# Side-chain preferences of a nanobody against PTS lactose/cellobiose transporter subunit IIA

The target is the PTS lactose/cellobiose transporter subunit IIA from Gemella.

Target sequence: MIKITSMRLIAYAGEAKSKYITAINKAKESQYEEAEKLCLEGDSSFSLAHKVHQKLLTRTANGEELDMDLLLIHAEDQLMSTELFRTLSREFIDLYKRI

Starting nanobody, numbered sequentially rather than by an antibody scheme: QVQLQESGGGLVQAGGSLRLSCAASGRTFSIRYMGWFRQAPGTEREFVAAISWNGFLIYYADSVKGRFTISIDKAKNTVYLQMNSLKPEDTAVYYCAAFQFASAKVSPFYWGQGTQVTVSS

Structure prediction before any mutation:
């Protein structure tokens, strides 16, 4: 069901985002090795979200009509938001190392 | 309201390379993704690769990962697919697609007319 798939996307993206935000906080406290470890853990959760999203693209390519709902739109927005935090967490780690 | 024009297809020997291009025109500001799909005769259309408009999210089918590279030139509204180490099973019509959401019910997918890629053994 698309609803279950959307909830899975939100959960994986949310877990990754939490790890990236926590990584930024660890870098703020000069705990750079822990921050980098948290980014790698975030990448693992993000990879799961990415794989779920790819399956949706394949279903659409095979002519499957995916049910429209706000949950799916929200899930895709969360995925994009989490990718931004993936990028920003690394930039903030680099920044805190230099100041 | 979005038009897509593919180019770069052709005949190539196994192990060879091709670069596909897809230029988008029209009302492109609402597009979040561009990508490539392919269809061989007698098979279902298969996802190949996609990239978000900002370049941050990139997707590959397992069958092409490591061999194909998708990229985007936002200034030209053009997505590229660099296909290396081509195999006979890559033979298909390759379609460019542009879309906002994975669900066509929310926003329509726009499709190009397709470009033939033939890989001889």
């Amino acid at each position: 069901m698309i609803k279950i798939t959307s909830m899975r996307l939100i959960a994986y993206a949310g877990e990754a985002k939490s790890k990236y935000i926590t990584a930024i906080n660890k870098a703020k406290e000069s705990q750079y090795e822990e921050a980098e470890k948290l980014c790698l853990e975030g990448d693992s959760s993000f990879s799961l979200a990415h794989k779920v999203h790819q399956k949706l693209l394949t279903r659409t390519a095979n002519g499957e009509e995916l049910d429209m709902d706000l949950l799916l739109i929200h899930a895709e927005d969360q995925l994009m938001s989490t990718e931004l935090f993936r990028t920003l967490s690394r930039e903030f780690i680099d920044l805190y190392k230099r100041i | 309201q979005v038009q897509l024009q593919e180019s770069g297809g052709g005949l190539v020997q196994a192990g060879g390379s091709l670069r596909l291009s897809c230029a988008a025109s029209g009302r492109t500001f609402s597009i979040r993704y561009m990508g490539w799909f392919r269809q061989a005769p007698g098979t279902e259309r298969e996802f190949v690769a996609a990239i978000s408009w900002n370049g941050f999210l990139i997707y590959y089918a397992d069958s092409v990962k490591g061999r194909f590279t998708i990229s985007i030139d936002k200034a030209k509204n053009t997505v590229y697919l660099q296909m290396n180490s081509l195999k006979p099973e890559d033979t298909a019509v390759y379609y460019c697609a542009a879309f906002q959401f994975a669900s066509a019910k929310v926003s329509p997918f726009y499709w190009g007319q397709g470009t033939q890629v033939t890989v001889s053994s």

All structures here are computed rather than measured, and every verdict on binding comes from a prediction of how good the interface is.

## Contacts along the target helices

The first variant, F109Y in CDR3, is predicted to bind better than the starting design, which cannot be placed reliably on the target. Tyr109 rests against target Thr60 and Ala61 and hydrogen bonds to Thr60 and the backbone of Leu57 and Ala61. The added hydroxyl probably helps fix the ring at the end of this helix. This variant becomes the working design.

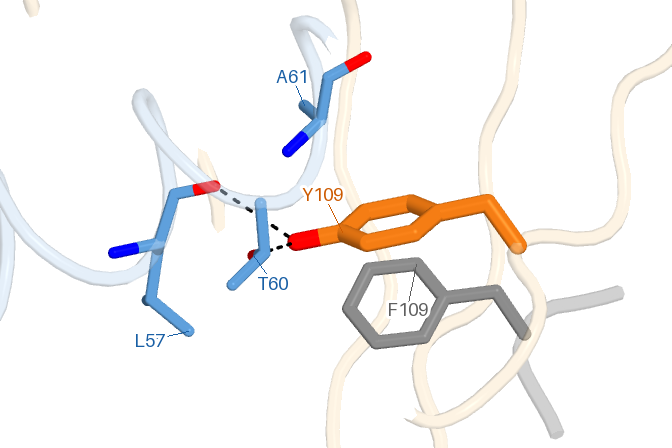
F109Y beside target Leu57, Thr60 and Ala61, with the old side chain gray, the new one orange and target residues blue. Only one of the repeated predictions is pictured each time, with dashes for its possible hydrogen bonds; only those that persist from model to model count as bonds in the text.

In CDR2, L57V is predicted to be deleterious. The binder's Leu57 lies against target Leu79, Met80 and Glu83, whereas valine leaves the pose uncertain. The shorter side chain may fail to reach this largely nonpolar patch, and leucine stays.

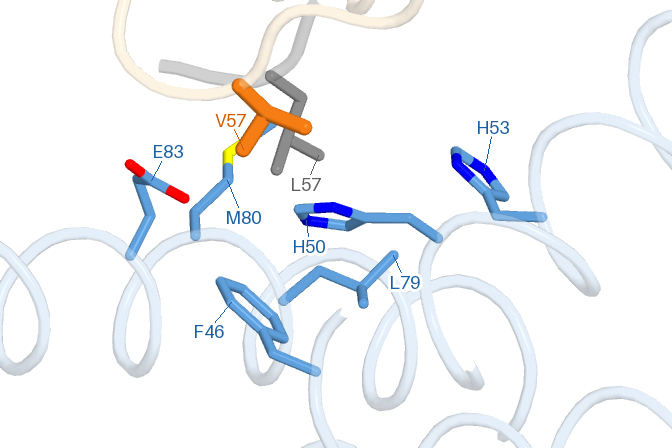
L57V with target Phe46, His50, His53, Leu79, Met80 and Glu83.

The CDR1 edit Y33G is predicted to bind far worse. Tyr33 spans target His53, Leu57, Glu76 and Met80, and without its side chain no dependable complex emerges. The ring appears to bridge the helices that carry these residues, so it is retained.

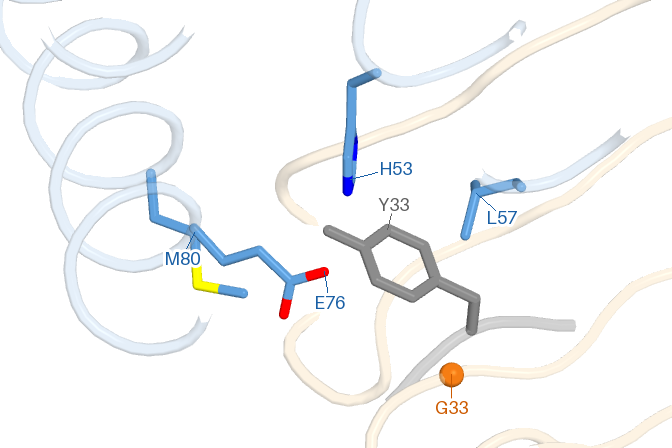
Y33G with target His53, Leu57, Glu76 and Met80.

Y109W is predicted to be beneficial. Tryptophan loses the tyrosine's hydrogen bonds in this model but covers target Leu57 as well as Thr60 and Ala61. Its broader ring plausibly outweighs that loss, even though binder Arg32 also gives up a salt bridge to target Glu76 and binder Leu57 leaves target Leu79. The working design now carries Trp109.

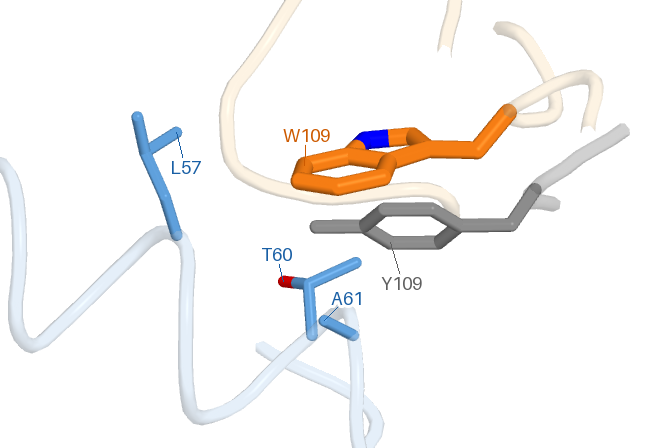
Y109W with target Leu57, Thr60 and Ala61.

## CDR2, CDR3 and the target loop

Next door, P108R is predicted to be neutral. Pro108 has no lasting contact here, while arginine reaches target Glu65 without forming a salt bridge. Binder Arg32, Tyr33 and Leu57 gain contacts, but Trp109 slips off target Leu57 and Ala61. These shifts may cancel, and the working design keeps proline.

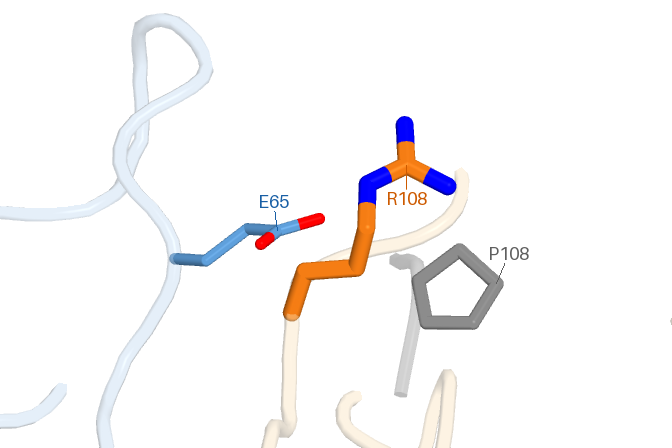
P108R near target Glu65, with the old binder superimposed on the new pose.

The F56H variant, in CDR2, is predicted to bind worse and is set aside. Phe56 touches target Glu83 and Leu84; histidine adds a hydrogen bond to Glu83 but loses Leu84. Binder Leu57 and Ile58 gain contacts, while Phe101 parts from target Met68. The new polar bond seems a poor trade for nonpolar coverage.

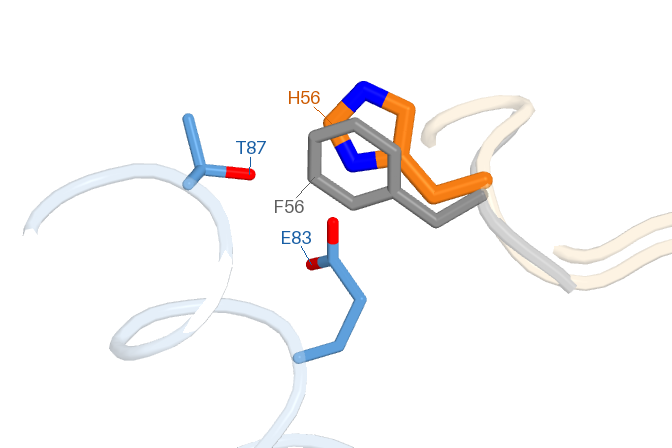
F56H near target Glu83 and Thr87, with the old binder overlaid on the new pose.

For F101L in CDR3, predicted binding is essentially unchanged. Phenylalanine meets target Met68 and Ile73, and leucine keeps only Met68, while binder Leu57 picks up target Phe46. A hydrophobic side chain appears sufficient here, aromatic or not. With nothing gained, Phe101 remains.

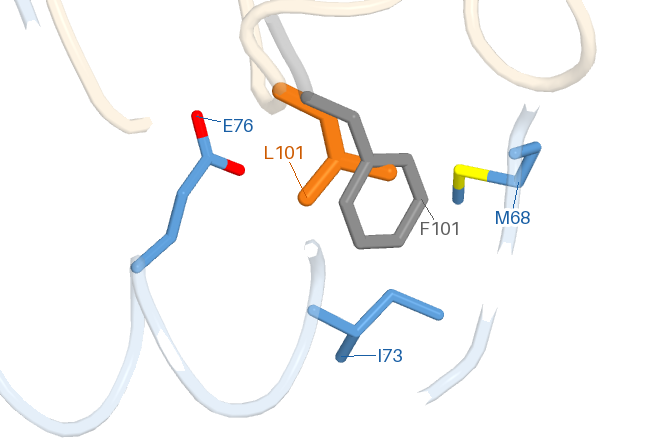
F101L with target Met68, Ile73 and Glu76.

K105N is predicted to be neutral. Lys105 forms a salt bridge with Asp67 in the target loop, whereas asparagine finds no regular partner. The bridge may contribute little, or its loss may be offset as binder Arg32 regains target Glu76 and binder Leu57 regains Leu79. Lysine is kept.

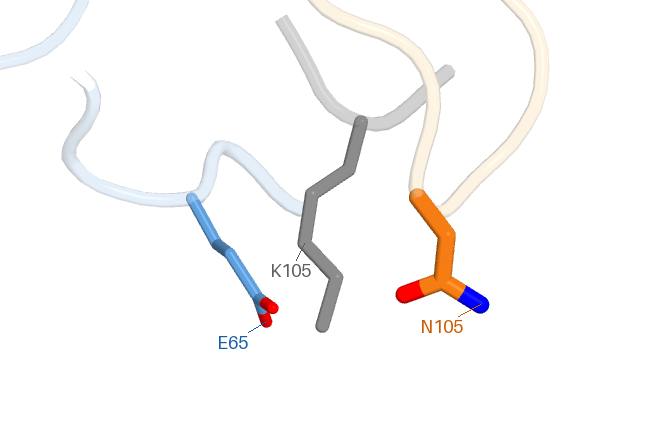
K105N near target Glu65, with the old binder superimposed on the new pose.

W109S is predicted to be strongly deleterious. Serine holds none of the tryptophan's contacts with target Leu57, Thr60 and Ala61, and a new backbone hydrogen bond from binder Ala104 to target Met68 does not compensate. A hydroxyl without a large ring seems inadequate, so Trp109 stays.

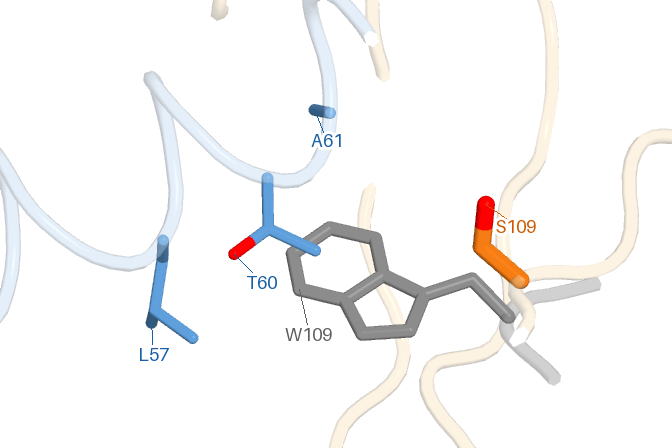
W109S with target Leu57, Thr60 and Ala61.

## The helical face and the middle of CDR3

With Y33P, the nanobody is predicted to bind much worse. Tyr33 sits against target His53 and Met80 in the working design, and proline, like glycine, leaves the complex poorly defined. Proline may distort CDR1, but the missing aromatic side chain would explain both results. The edit is dropped.

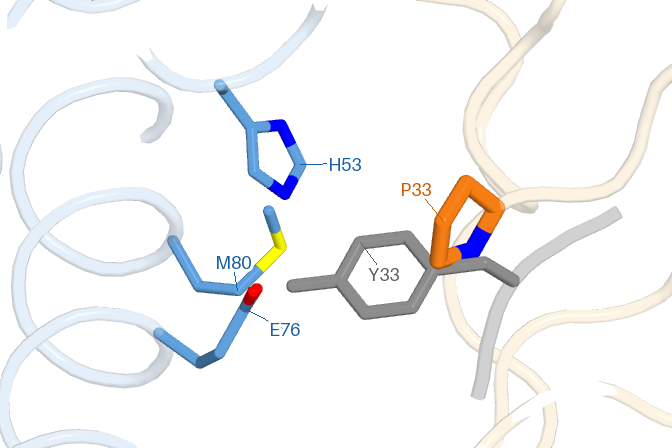
Y33P with target His53, Glu76 and Met80.

L57F is predicted to be deleterious. Binder Leu57 currently touches target Met80 and Glu83, and phenylalanine extends this to Phe46, His50 and Leu79. Binder Arg32, Tyr33 and Tyr59 also gain polar interactions, so the contacts do not explain the decline. Together with valine, the result suggests a preference for leucine's size and shape, and leucine is retained.

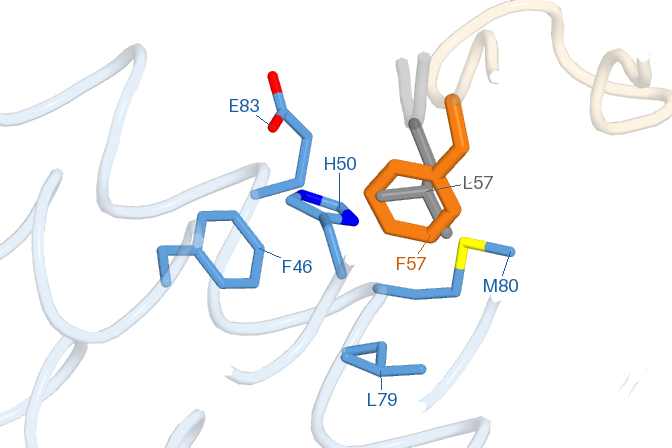
L57F with target Phe46, His50, Leu79, Met80 and Glu83.

The CDR3 edit S103A makes no appreciable difference to predicted binding. Serine touches target Leu66 and hydrogen bonds to its backbone; alanine gives up the bond but contacts both Leu66 and Met68. Either small residue seems to fit against this loop, and the working design keeps serine.

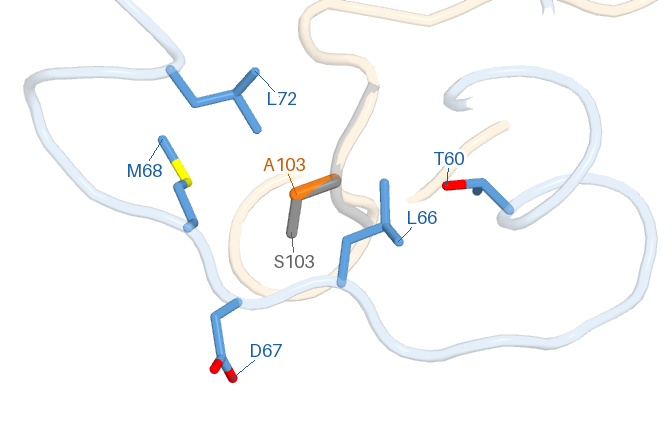
S103A with target Thr60, Leu66, Asp67, Met68 and Leu72.

One position earlier, A102L is predicted to bind far worse. The backbone of Ala102 hydrogen bonds to target Thr60 and Glu76. Leucine replaces those bonds with side-chain contacts to target Leu56, Leu57, Leu66 and Glu76. Although binder Leu57 and Ile58 gain contacts, Phe47 loses target Gln54, and Tyr59 and Trp109 both lose target Leu57. The extra bulk probably prevents CDR3 from seating closely, so alanine stays.

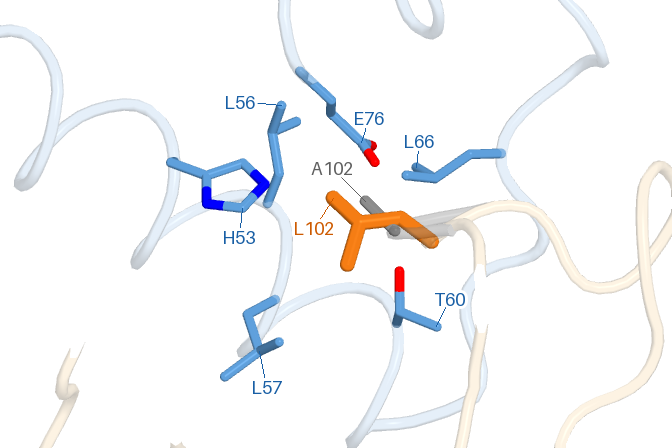
A102L with target His53, Leu56, Leu57, Thr60, Leu66 and Glu76.

Y33A is predicted to be strongly deleterious and is discarded. A methyl group cannot be expected to span target His53 and Met80 as tyrosine does, and the pose again becomes uncertain. Because alanine has neither glycine's flexibility nor proline's rigidity, loss of the tyrosine side chain is the likeliest common cause.

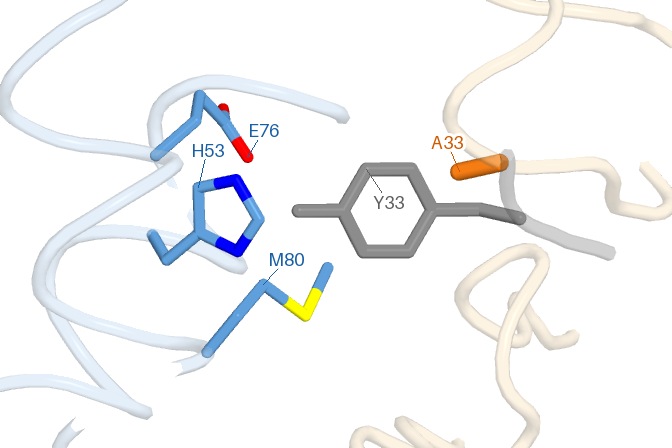
Y33A with target His53, Glu76 and Met80.

The W109M variant is predicted to bind much worse. Methionine still touches target Thr60 and Ala61 but misses Leu57, so hydrophobicity alone seems insufficient. The preference for tryptophan, and for tyrosine over phenylalanine, suggests a need for a broad ring that can also donate a hydrogen bond. Trp109 remains.

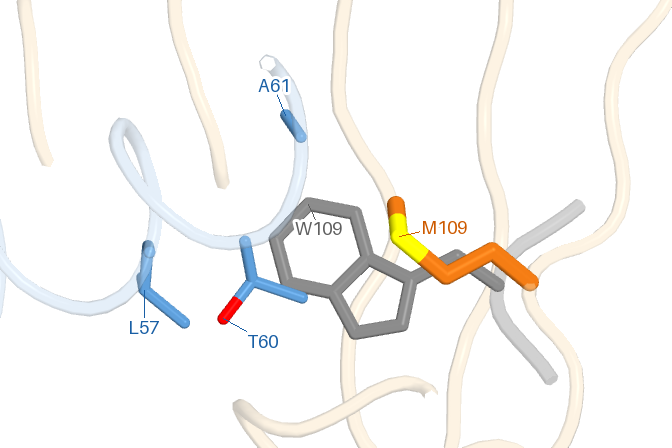
W109M with target Leu57, Thr60 and Ala61.

In CDR2, S52D is predicted to be neutral. Both serine and aspartate touch target Met80, and the new charge finds no salt-bridge partner. Binder Phe101 gains contact with target Leu66 and Leu72, and Ala104 with Asp67, to no net effect. The position appears to tolerate either small polar residue, and serine is kept.

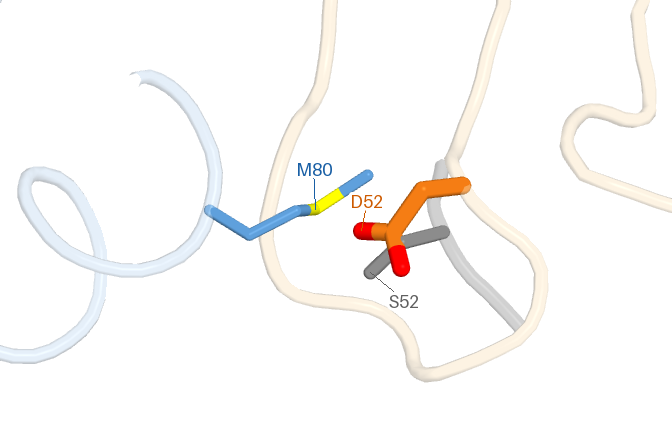
S52D beside target Met80.

## CDR3 along the target loop

The S107A variant is predicted to bind far better. Ser107 has no persistent contact, and alanine only grazes target Gly63, Glu64 and Glu65, so direct contact hardly explains the gain. Elsewhere, binder Arg32 forms its salt bridge with target Glu76, Tyr33 hydrogen bonds to His53, and Phe56 meets Met80. Alanine may favor a CDR3 shape that seats the whole nanobody better, though the first two interactions also appear in variants with no predicted benefit. Ala107 joins Trp109 in the working design.

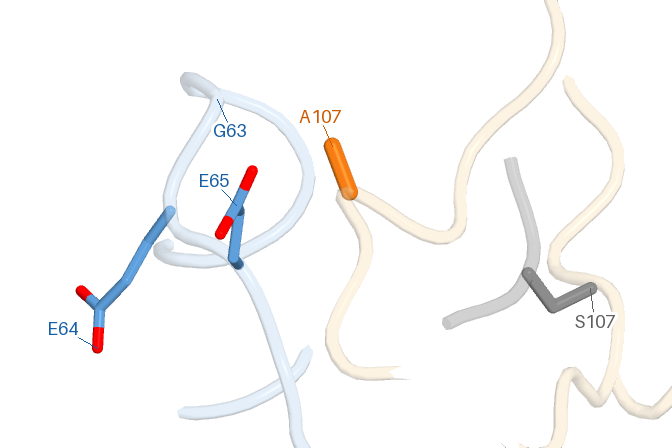
S107A near target Gly63, Glu64 and Glu65, with the old binder overlaid on the new pose.

V106R is predicted to be strongly deleterious. Val106 makes a backbone-to-backbone hydrogen bond with target Leu66, which arginine merely brushes. Binder Phe99 also loses target Leu57, and Phe101 loses Met68 and Ile73. The long, charged side chain probably unsettles the CDR3 conformation that supports these contacts. Valine is retained.

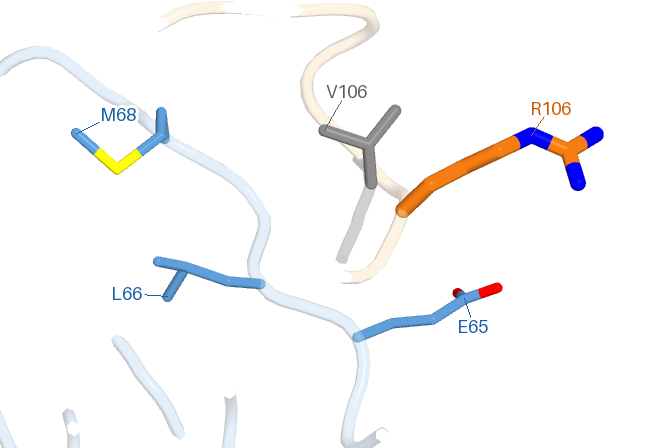
V106R with target Glu65, Leu66 and Met68.

With K105Y, the nanobody is predicted to bind far worse, and the edit is not adopted. Lys105 now lies along target Glu65, Leu66 and Asp67, while tyrosine makes only glancing contact with Leu66. Binder Phe99 loses target Leu57, Pro108 loses Thr60, and Trp109 loses a hydrogen bond to the backbone of target Leu57. Since asparagine is tolerated, albeit before S107A, the bulky ring is a likelier cause than the lost charge.

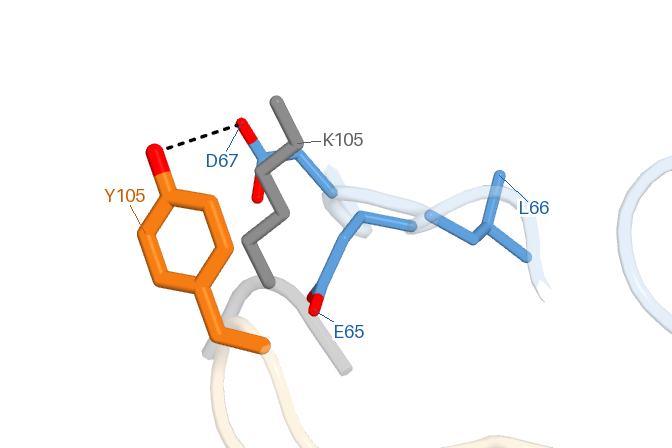
K105Y with target Glu65, Leu66 and Asp67.

## The assembled interface

The best design overall is F109W + S107A. It is predicted to bind far better than the starting nanobody, and its interface is modelled with confidence.

Final sequence: QVQLQESGGGLVQAGGSLRLSCAASGRTFSIRYMGWFRQAPGTEREFVAAISWNGFLIYYADSVKGRFTISIDKAKNTVYLQMNSLKPEDTAVYYCAAFQFASAKVAPWYWGQGTQVTVSS

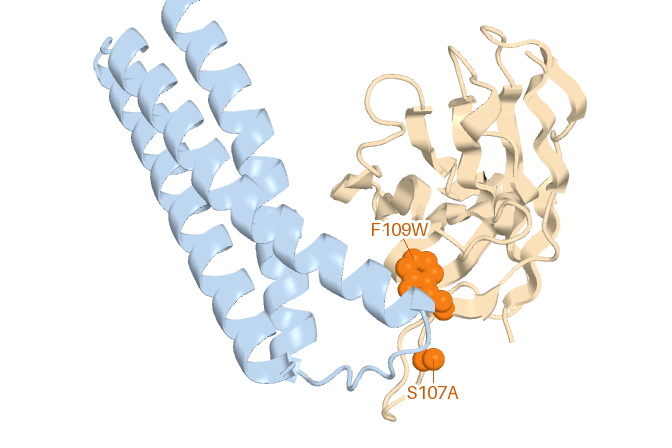
The final complex, with the target pale blue, the binder pale orange and the side chains that differ from the start as orange spheres.

The predictions favor a binder anchored on the target's helices by large aromatic side chains. Tryptophan is preferred at binder position 109, where in the final model it covers target Leu57, Thr60 and Ala61 and hydrogen bonds to Thr60 and the Leu57 backbone. Tyrosine is favored at 33, spanning target His53, Leu57, Glu76 and Met80 and hydrogen bonding to His53 and Glu76. Around target Met80, the models prefer binder Leu57 to valine or phenylalanine, and Phe56 to histidine.

Other binder residues support these anchors, though none is tested by an edit. Arg32 forms salt bridges with target Glu76 and Asp77, Tyr59 lies along the helix from His50 to Leu57, and Phe99 meets target Leu57, Leu66 and Met68. Framework residues Phe37, Arg45 and Trp111 gather around target Ala61.

Near the target loop, the predictions favor a compact CDR3, with alanine at 102 and 107 and valine at 106, whose backbone pairs with target Leu66. There is some latitude at binder positions 52, 101, 103 and 108, and asparagine can stand in at 105. The changes they most strongly disfavor are removing the rings at 33 or 109 and introducing leucine at 102, tyrosine at 105 or arginine at 106.